Interviewer: A loop tyrosine beside an acidic stretch of helix marks this site on a CdiI immunity protein domain-containing protein from Pseudomonas.

The target is: MKPKPNMMPLIGLLFVFNIENVCDEKREEVIVSKKINIDSELSELFDVLLKSEFLRYPPGAQDKYIEIINYYLKVGGSFDDLFEGMDTYFDQSIHDQRHFMEVLLSCLKCYQSENAPES

The starting 85-residue minibinder is: PSEELKAVSQLTRNMKGVLLGGDEKSRMQFLADVQQQQAIFEKFPEVSAVAGEAVVNLNDPAAFKAVFKKAIKLRAKVYEEDAAQ

Folding the sequences together gives this model.
């Protein structure tokens, strides 16, 4: 049997939204203020809080995050293990976890294309 | 920062302590903290209301977390009011 990728690194990628994250009060306010089930507000939240941290990872690590997300979206896998372990600042429940991850994947790919380290 | 901003900021930090601790000791510490700050909270009706709602829901984790997010929103509102002064 071919082993499936470990989802645990995604916890680290999304830790910025966790209540346990050491962050300033303004970052808490930004997270609470967004309607995360509206794609444009969710994308804006990723742009503000996730983009720069993601781009600081080495390119191999960036690619690994994208590969993990893409794998679980392709095979129709559940993201319950990821979200059950998260205690977030989000003001709303995530209505559709797979759609949340689709938006995230789209944003990460966009960040890479905008800031390609090799041209 | 105003006295109101300091009060709501401290309330949110104390509530976060309950969420991170998740135990009876953390909840009892929160009650002691609210009692210590009661005179300050009574000066500010919105802060007092959030603090009271937090106490009422202290033993309901989901409800308490919802009040915590209300406290964060109030802090943002008070910050904006201070900045406009």
């Amino acid at each position: 049997m071919k082993p499936k990728p470990n989802m645990m690194p995604l916890i680290g990628l999304l830790f910025v939204f966790n209540i346990e994250n050491v962050c300033d009060e303004k970052r808490e306010e930004v997270i609470v203020s967004k309607k995360i089930n509206i794609d444009s507000e969710l994308s804006e939240l990723f742009d503000v809080l996730l983009k720069s941290e993601f781009l600081r990872y080495p390119p191999g690590a960036q690619d690994k995050y994208i590969e993990i997300i893409n794998y679980y979206l392709k095979v129709g896998g559940s993201f319950d293990d990821l979200f059950e372990g998260m205690d977030t600042y989000f003001d709303q429940s995530i209505h559709d976890q797979r759609h949340f991850m689709e938006v995230l994947l789209s944003c990460l790919k966009c960040y890479q294309s905008e800031n390609a380290p090799e041209s | 920062p105003s006295e109101e901003l300091k009060a709501v900021s401290q309330l949110t930090r104390n509530m976060k302590g309950v969420l991170l601790g998740g135990d009876e000791k953390s909840r009892m510490q929160f009650l002691a903290d609210v009692q210590q700050q009661q005179a300050i909270f009574e000066k500010f009706p919105e802060v007092s209301a959030v603090a009271g709602e937090a106490v009422v829901n202290l033993n309901d984790p989901a409800a308490f977390k919802a009040v915590f997010k209300k406290a964060i929103k109030l802090r943002a509102k008070v910050y904006e009011e201070d900045a406009a002064q």

How do they meet?

Designer: Binder helices 1 and 4 face that tyrosine, the target's Tyr89, and its Glu25, Glu28 and Glu29. Every structure and outcome here is a computed prediction, with no assay behind it. Each round modifies the incumbent, the best design so far.

Interviewer: Round one is R75K. Better, worse or a tie?

Designer: The binder's Arg75, on helix 4, forms salt bridges with the target's Glu25, Glu28 and Glu29 and hydrogen-bonds to the Glu25 backbone. The prediction is far worse, with no reliable pose. Lysine keeps the charge but probably cannot span those acids as arginine's broad guanidinium group does.

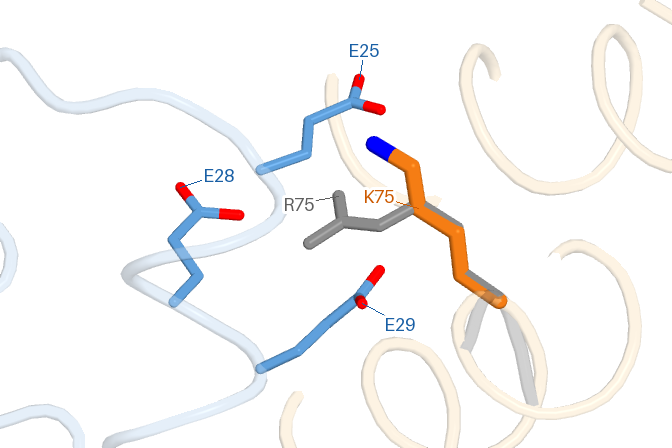
R75K is laid onto the incumbent's pose near Glu25, Glu28 and Glu29, with the old side chain gray, the new orange and target residues blue. Throughout, dashed lines are the polar contacts of just the one model drawn; the description keeps to bonds found in a majority of the models.

Interviewer: Is F68Y a gain, a loss or neutral?

Designer: The binder's Phe68, also on helix 4, rests against the target's Tyr89. A large predicted loss, leaving the placement uncertain. The added hydroxyl may lack room or a hydrogen-bonding partner.

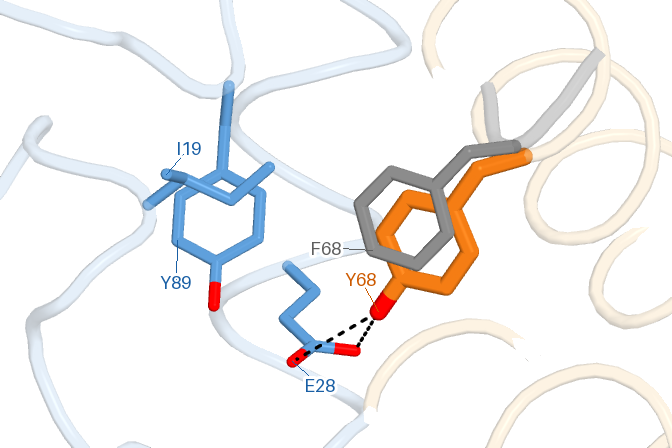
F68Y is shown with the target's Ile19, Glu28 and Tyr89.

Interviewer: Would F68W with K69S bind any differently?

Designer: Both binder residues touch the target's Tyr89, and Lys69 also packs against Phe90 and hydrogen-bonds to its backbone. Yes, far more weakly in the prediction, without a dependable pose. Tryptophan could crowd the tyrosine while serine leaves it uncovered, but their effects cannot be separated.

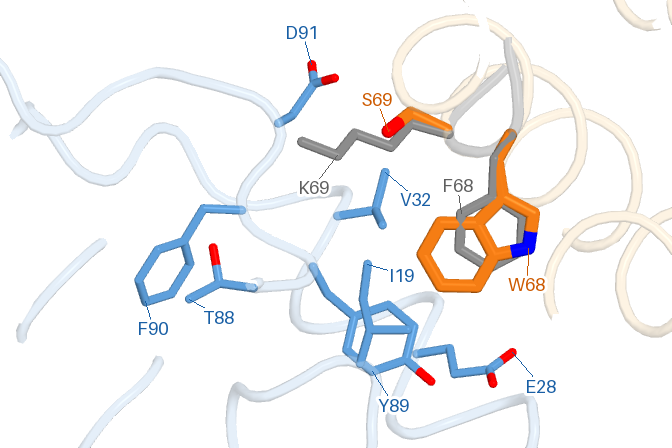
F68W and K69S are overlaid on the incumbent's pose around the target's Tyr89 and Phe90.

Interviewer: How would you tag K73Y with R75M?

Designer: The binder's Lys73 touches the target's Val32 and pairs with Asp91, while Arg75 holds the glutamate cluster. Far worse, as computed, and no convincing complex emerges. Both substitutions remove a positive charge facing acids, so either could be responsible.

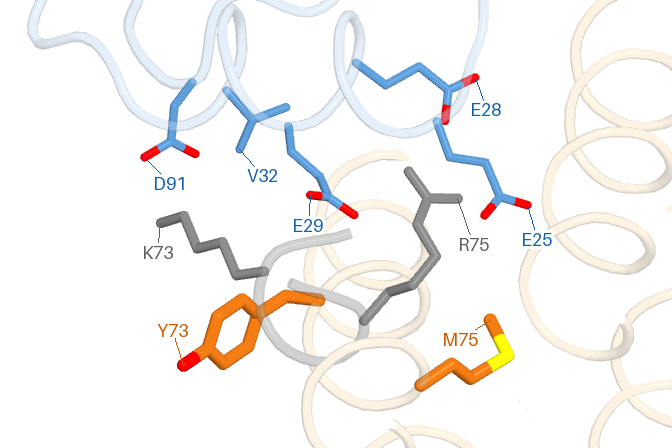
K73Y and R75M are overlaid on the incumbent's pose near the target's Glu25, Glu28, Glu29 and Asp91.

Interviewer: What label goes on E42D with K69L?

Designer: The binder's Glu42, on helix 2, has no lasting target contact, and Lys69 lies against the target's Tyr89 and Phe90. A large predicted gain, making this the incumbent. Leu69 keeps only the Tyr89 contact, Asp42 still makes none, and the binder's Lys16 gains a hydrogen bond to the target's Asn21 backbone. Leucine plausibly gives the ring a better nonpolar neighbour, though neither substitution is tested alone.

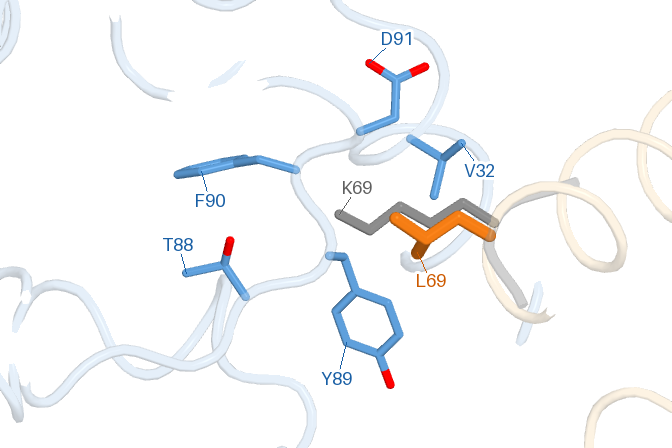
K69L is shown with the target's Val32, Tyr89 and Phe90.

Interviewer: Does K65L with L69V alter binding?

Designer: The binder's Lys65, on helix 4, touches the target's Ile19, pairs with Asp87 and hydrogen-bonds to the Thr88 backbone; Leu69 meets Tyr89. Binding is expected to be much weaker, with no trustworthy pose. Leucine cannot make those polar contacts, and valine may fall short of the tyrosine. Either might matter.

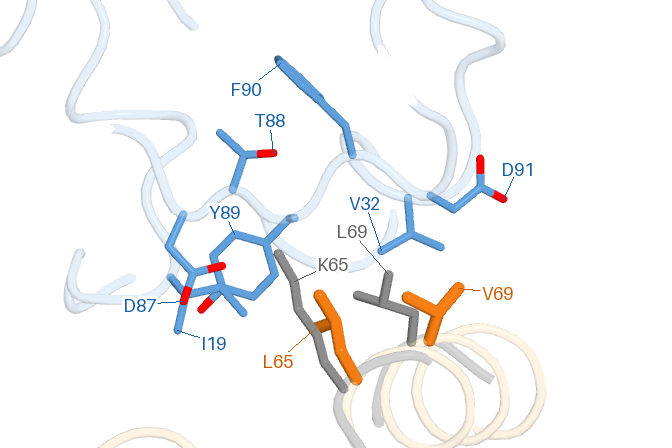
K65L and L69V are overlaid on the incumbent's pose near the target's Ile19, Asp87, Thr88 and Tyr89.

Interviewer: Where does K73A stand?

Designer: The binder's Lys73 lies against the target's Val32 and Asp91, forming a salt bridge with the latter. It is predicted to be far worse, and its position is unresolved. Alanine has neither the reach nor the charge, suggesting that lysine's contacts help hold the binder in place.

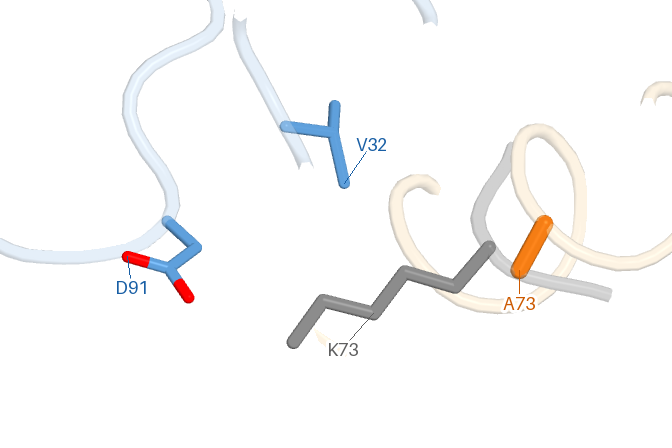
K73A is shown with the target's Val32 and Asp91.

Interviewer: Gain, loss or neutral for K65H with I72R?

Designer: The binder's Lys65 engages the target's Ile19, Asp87 and Thr88, while Ile72 nestles among Glu28, Glu29, Val32 and Tyr89. A large computed loss, with no settled arrangement. Arginine may be too long for that pocket despite the nearby acids, and histidine is a shorter, mostly neutral replacement for lysine. The causes stay entangled.

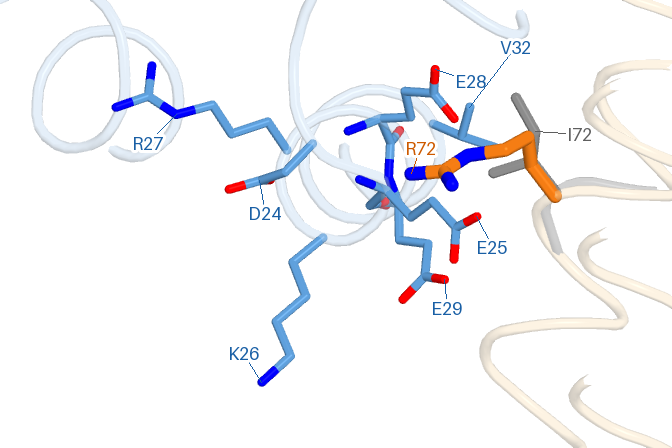
I72R is overlaid on the incumbent's pose near the target's Glu28, Glu29 and Val32.

Interviewer: Would L69M make a difference?

Designer: The binder's Leu69 sits against the target's Tyr89. Yes, it is predicted to bind much more weakly. Met69 touches both Tyr89 and Val32, while the binder's Lys16 loses its hydrogen bond to the target's Asn21 backbone. Perhaps the longer, more flexible chain shifts the fit, but the contacts do not fully explain so large a drop.

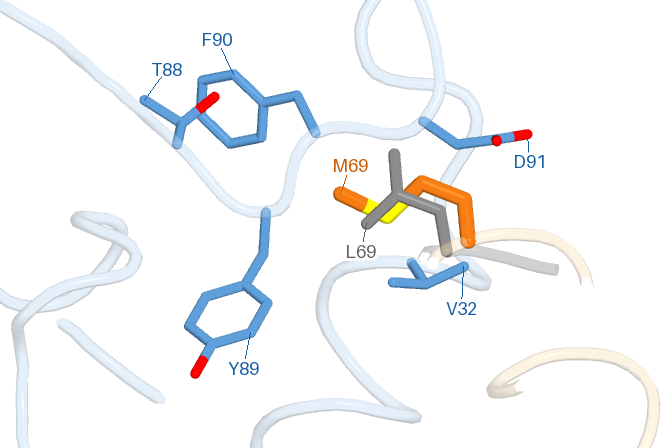
L69M is shown with the target's Val32 and Tyr89.

Interviewer: Better, worse or tied for L69V with R75K?

Designer: The binder's Leu69 covers the target's Tyr89, and Arg75 bridges Glu25, Glu28 and Glu29. The prediction is far worse, with the docking uncertain. R75K alone was already costly in the starting design, so this says little about valine.

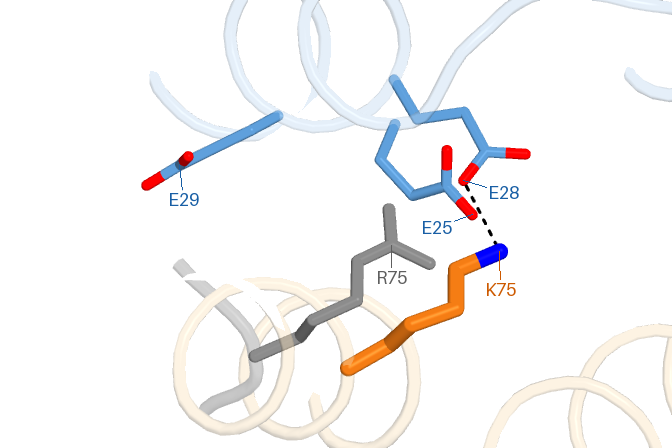
R75K is shown with the target's Glu25, Glu28 and Glu29.

Interviewer: How would you label K65I?

Designer: The binder's Lys65 runs past the target's Ile19 to Asp87 and the Thr88 backbone. A large predicted loss, without a credible pose. Isoleucine might suit Ile19, but it offers no salt bridge or side-chain hydrogen bond. That points to lysine's charged tip, and fits the earlier pairs containing leucine or histidine here.

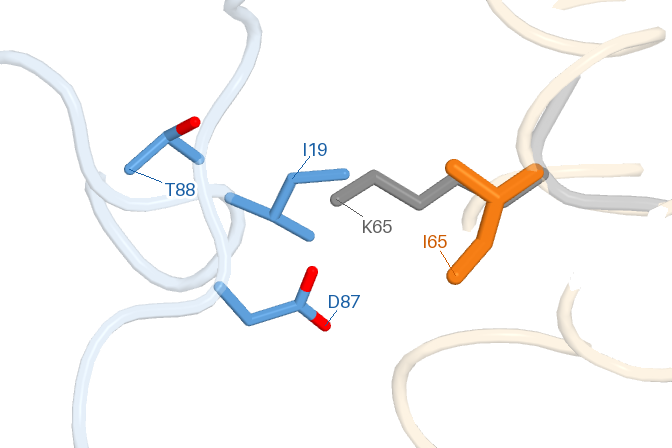
K65I is overlaid on the incumbent's pose near the target's Ile19, Asp87 and Thr88.

Interviewer: Does R75L with Y79W change binding?

Designer: The binder's Arg75 grips the target's glutamates, and Tyr79, one helical turn along, packs against and hydrogen-bonds to Lys26. Binding is modelled as far weaker, with no clear placement. Losing arginine is probably enough, judging by the other substitutions there, so tryptophan's effect is unknown.

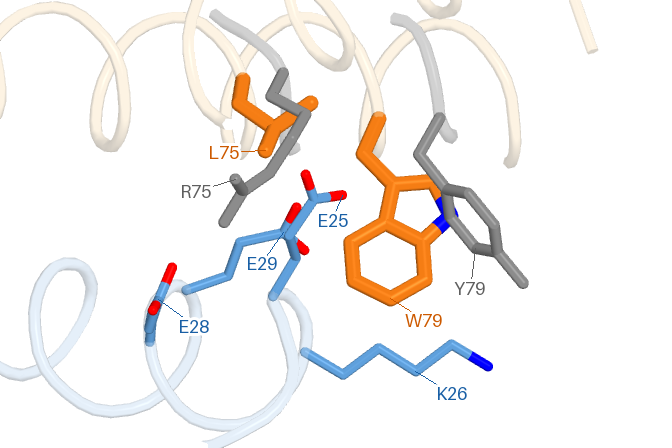
R75L and Y79W are shown with the target's Glu25, Lys26, Glu28 and Glu29.

Interviewer: What tag does L69I with A76V get?

Designer: The binder's Leu69 contacts the target's Tyr89, and Ala76 lies against Glu29. Far worse by prediction, with no reliable complex. Both replacements branch close to the backbone, which suits helices less well and could crowd the interface. Neither can be singled out.

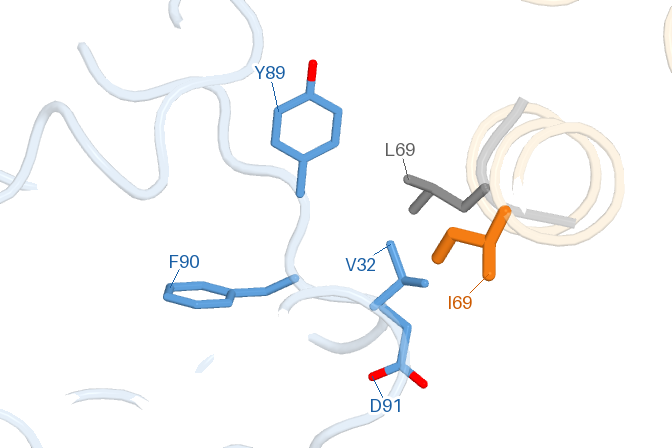
L69I is shown with the target's Val32, Tyr89 and Phe90.

Interviewer: Is L20R a gain, a loss or neutral?

Designer: The binder's Leu20, on helix 1, touches the target's Ile19 and Glu20. A large computed loss. Arg20 still meets Glu20 and hydrogen-bonds to the Glu20 and Asn21 backbones, but no longer touches Ile19. Elsewhere, the binder's Arg75 stops packing against the target's Glu29, and Tyr79 against Lys26. The new bonds may come at the cost of tilting helix 4 away.

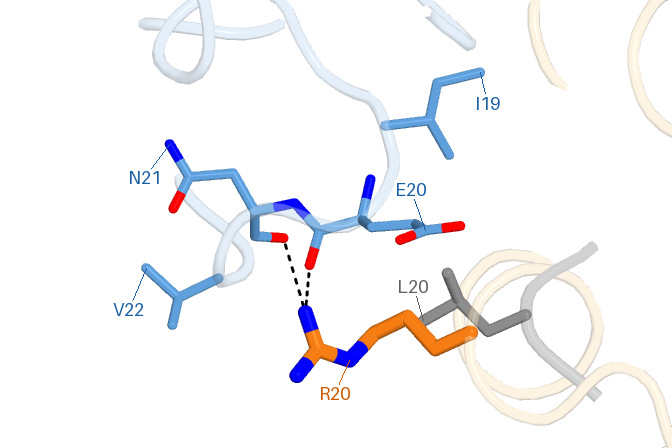
L20R is shown with the target's Ile19, Glu20 and Asn21.

Interviewer: Would A71G bind any differently?

Designer: The binder's Ala71 is on helix 4 but makes no persistent target contact. No, predicted binding is essentially unchanged, and the incumbent keeps alanine. Glycine makes no steady contact either, so there is probably little at stake for the interface.

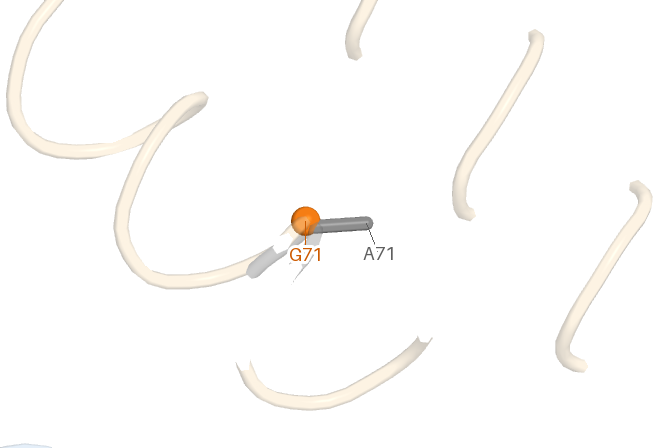
A71G is shown with no target residue close enough to draw.

Interviewer: Better, worse or a tie for Y79R?

Designer: The binder's Tyr79 leans on the target's Lys26 and hydrogen-bonds to it. The prediction is better, and this becomes the incumbent. Arg79 gives up that hydrogen bond but packs against Lys26 and Glu29 and forms salt bridges with Glu25 and Glu29. Its long, positive side chain apparently reaches acids that tyrosine leaves unused.

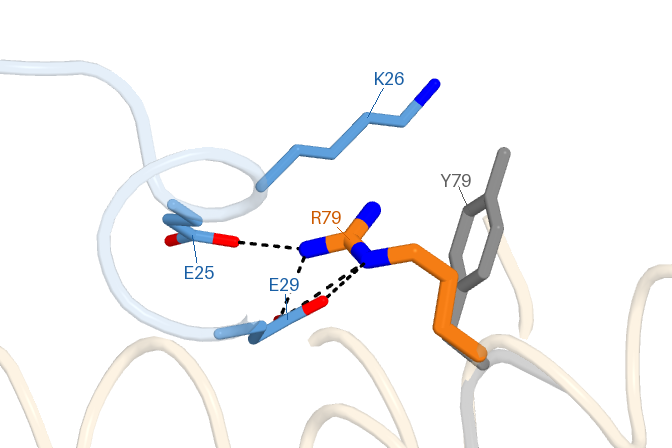
Y79R is shown with the target's Glu25, Lys26 and Glu29.

Interviewer: What is the label for I72E?

Designer: The binder's Ile72 fills the space between the target's Glu28, Glu29, Val32 and Tyr89. A large predicted loss, with no dependable pose. Glutamate likely sacrifices nonpolar packing and repels the neighbouring acids. The pair containing arginine here also fared badly, consistent with a pocket that prefers an uncharged occupant.

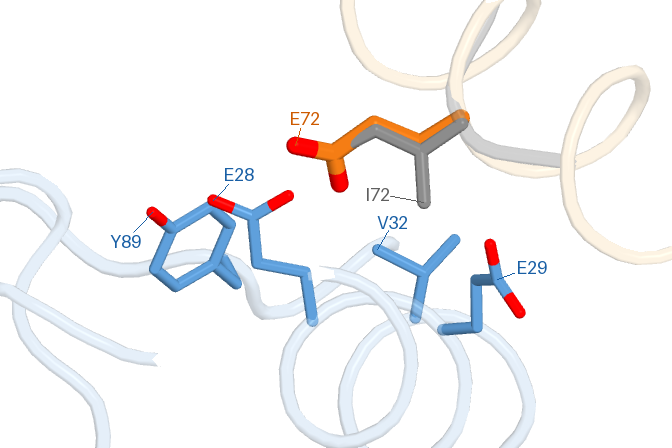
I72E is overlaid on the incumbent's pose near the target's Glu28, Glu29, Val32 and Tyr89.

Interviewer: Would R13K with R79M bind differently?

Designer: The binder's Arg13, on helix 1, pairs with the target's Glu25, while Arg79 bridges Glu25 and Glu29 and touches Lys26. Yes, much more weakly, as computed. Lys13 holds no steady contact, Met79 only grazes the glutamates, and the binder's Ser9 loses its hydrogen bond to Glu25. The network around Glu25 seems to unravel, though each substitution's share is unknown.

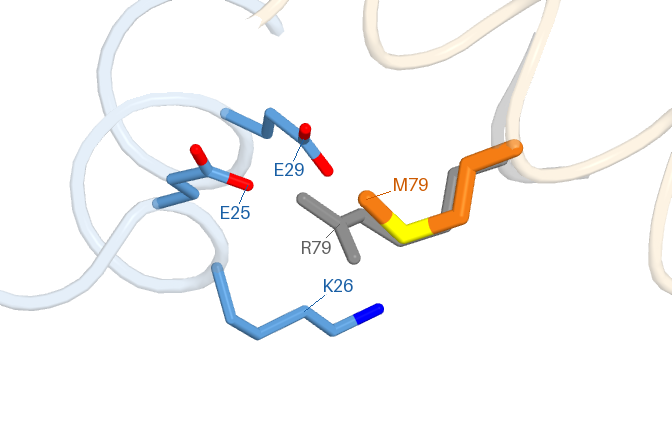
R79M is shown with the target's Glu25, Lys26 and Glu29.

Interviewer: Which design comes out best overall?

Designer: The one carrying E42D, K69L and Y79R. It is predicted to bind far better than the start, with a confidently modelled interface.

Its sequence is: PSEELKAVSQLTRNMKGVLLGGDEKSRMQFLADVQQQQAIFDKFPEVSAVAGEAVVNLNDPAAFKAVFLKAIKLRAKVREEDAAQ

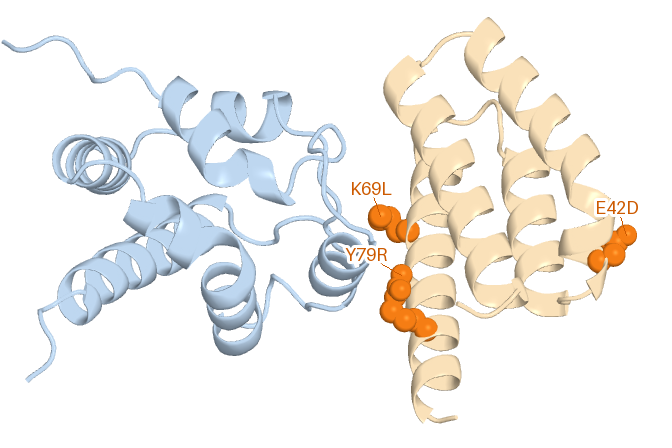
The final complex shows the target in pale blue and the binder in pale orange, with side chains that differ from the start as orange spheres.

Interviewer: What does this target want from a binder?

Designer: The predictions favor a nonpolar patch bordered by positive charges. The binder's Phe68, Leu69 and Ile72 surround the target's Tyr89, and shape appears to matter as much as oiliness. Leu20 supplies packing against the target's Glu20 loop.

For the acidic helix, they favor arginine at binder positions 75 and 79, supported by Arg13, Lys16 and Ser9, with a small Ala76 alongside, although those supporting residues are not tested individually. Lys65 and Lys73 serve the target's Asp87 and Asp91.

The predictions argue against removing those lysines, swapping Arg75 even for lysine, adding a hydroxyl at 68, or putting methionine at 69, glutamate at 72 or arginine at 20. They favor added positive charge where it can reach the glutamates without disturbing the packing already in place.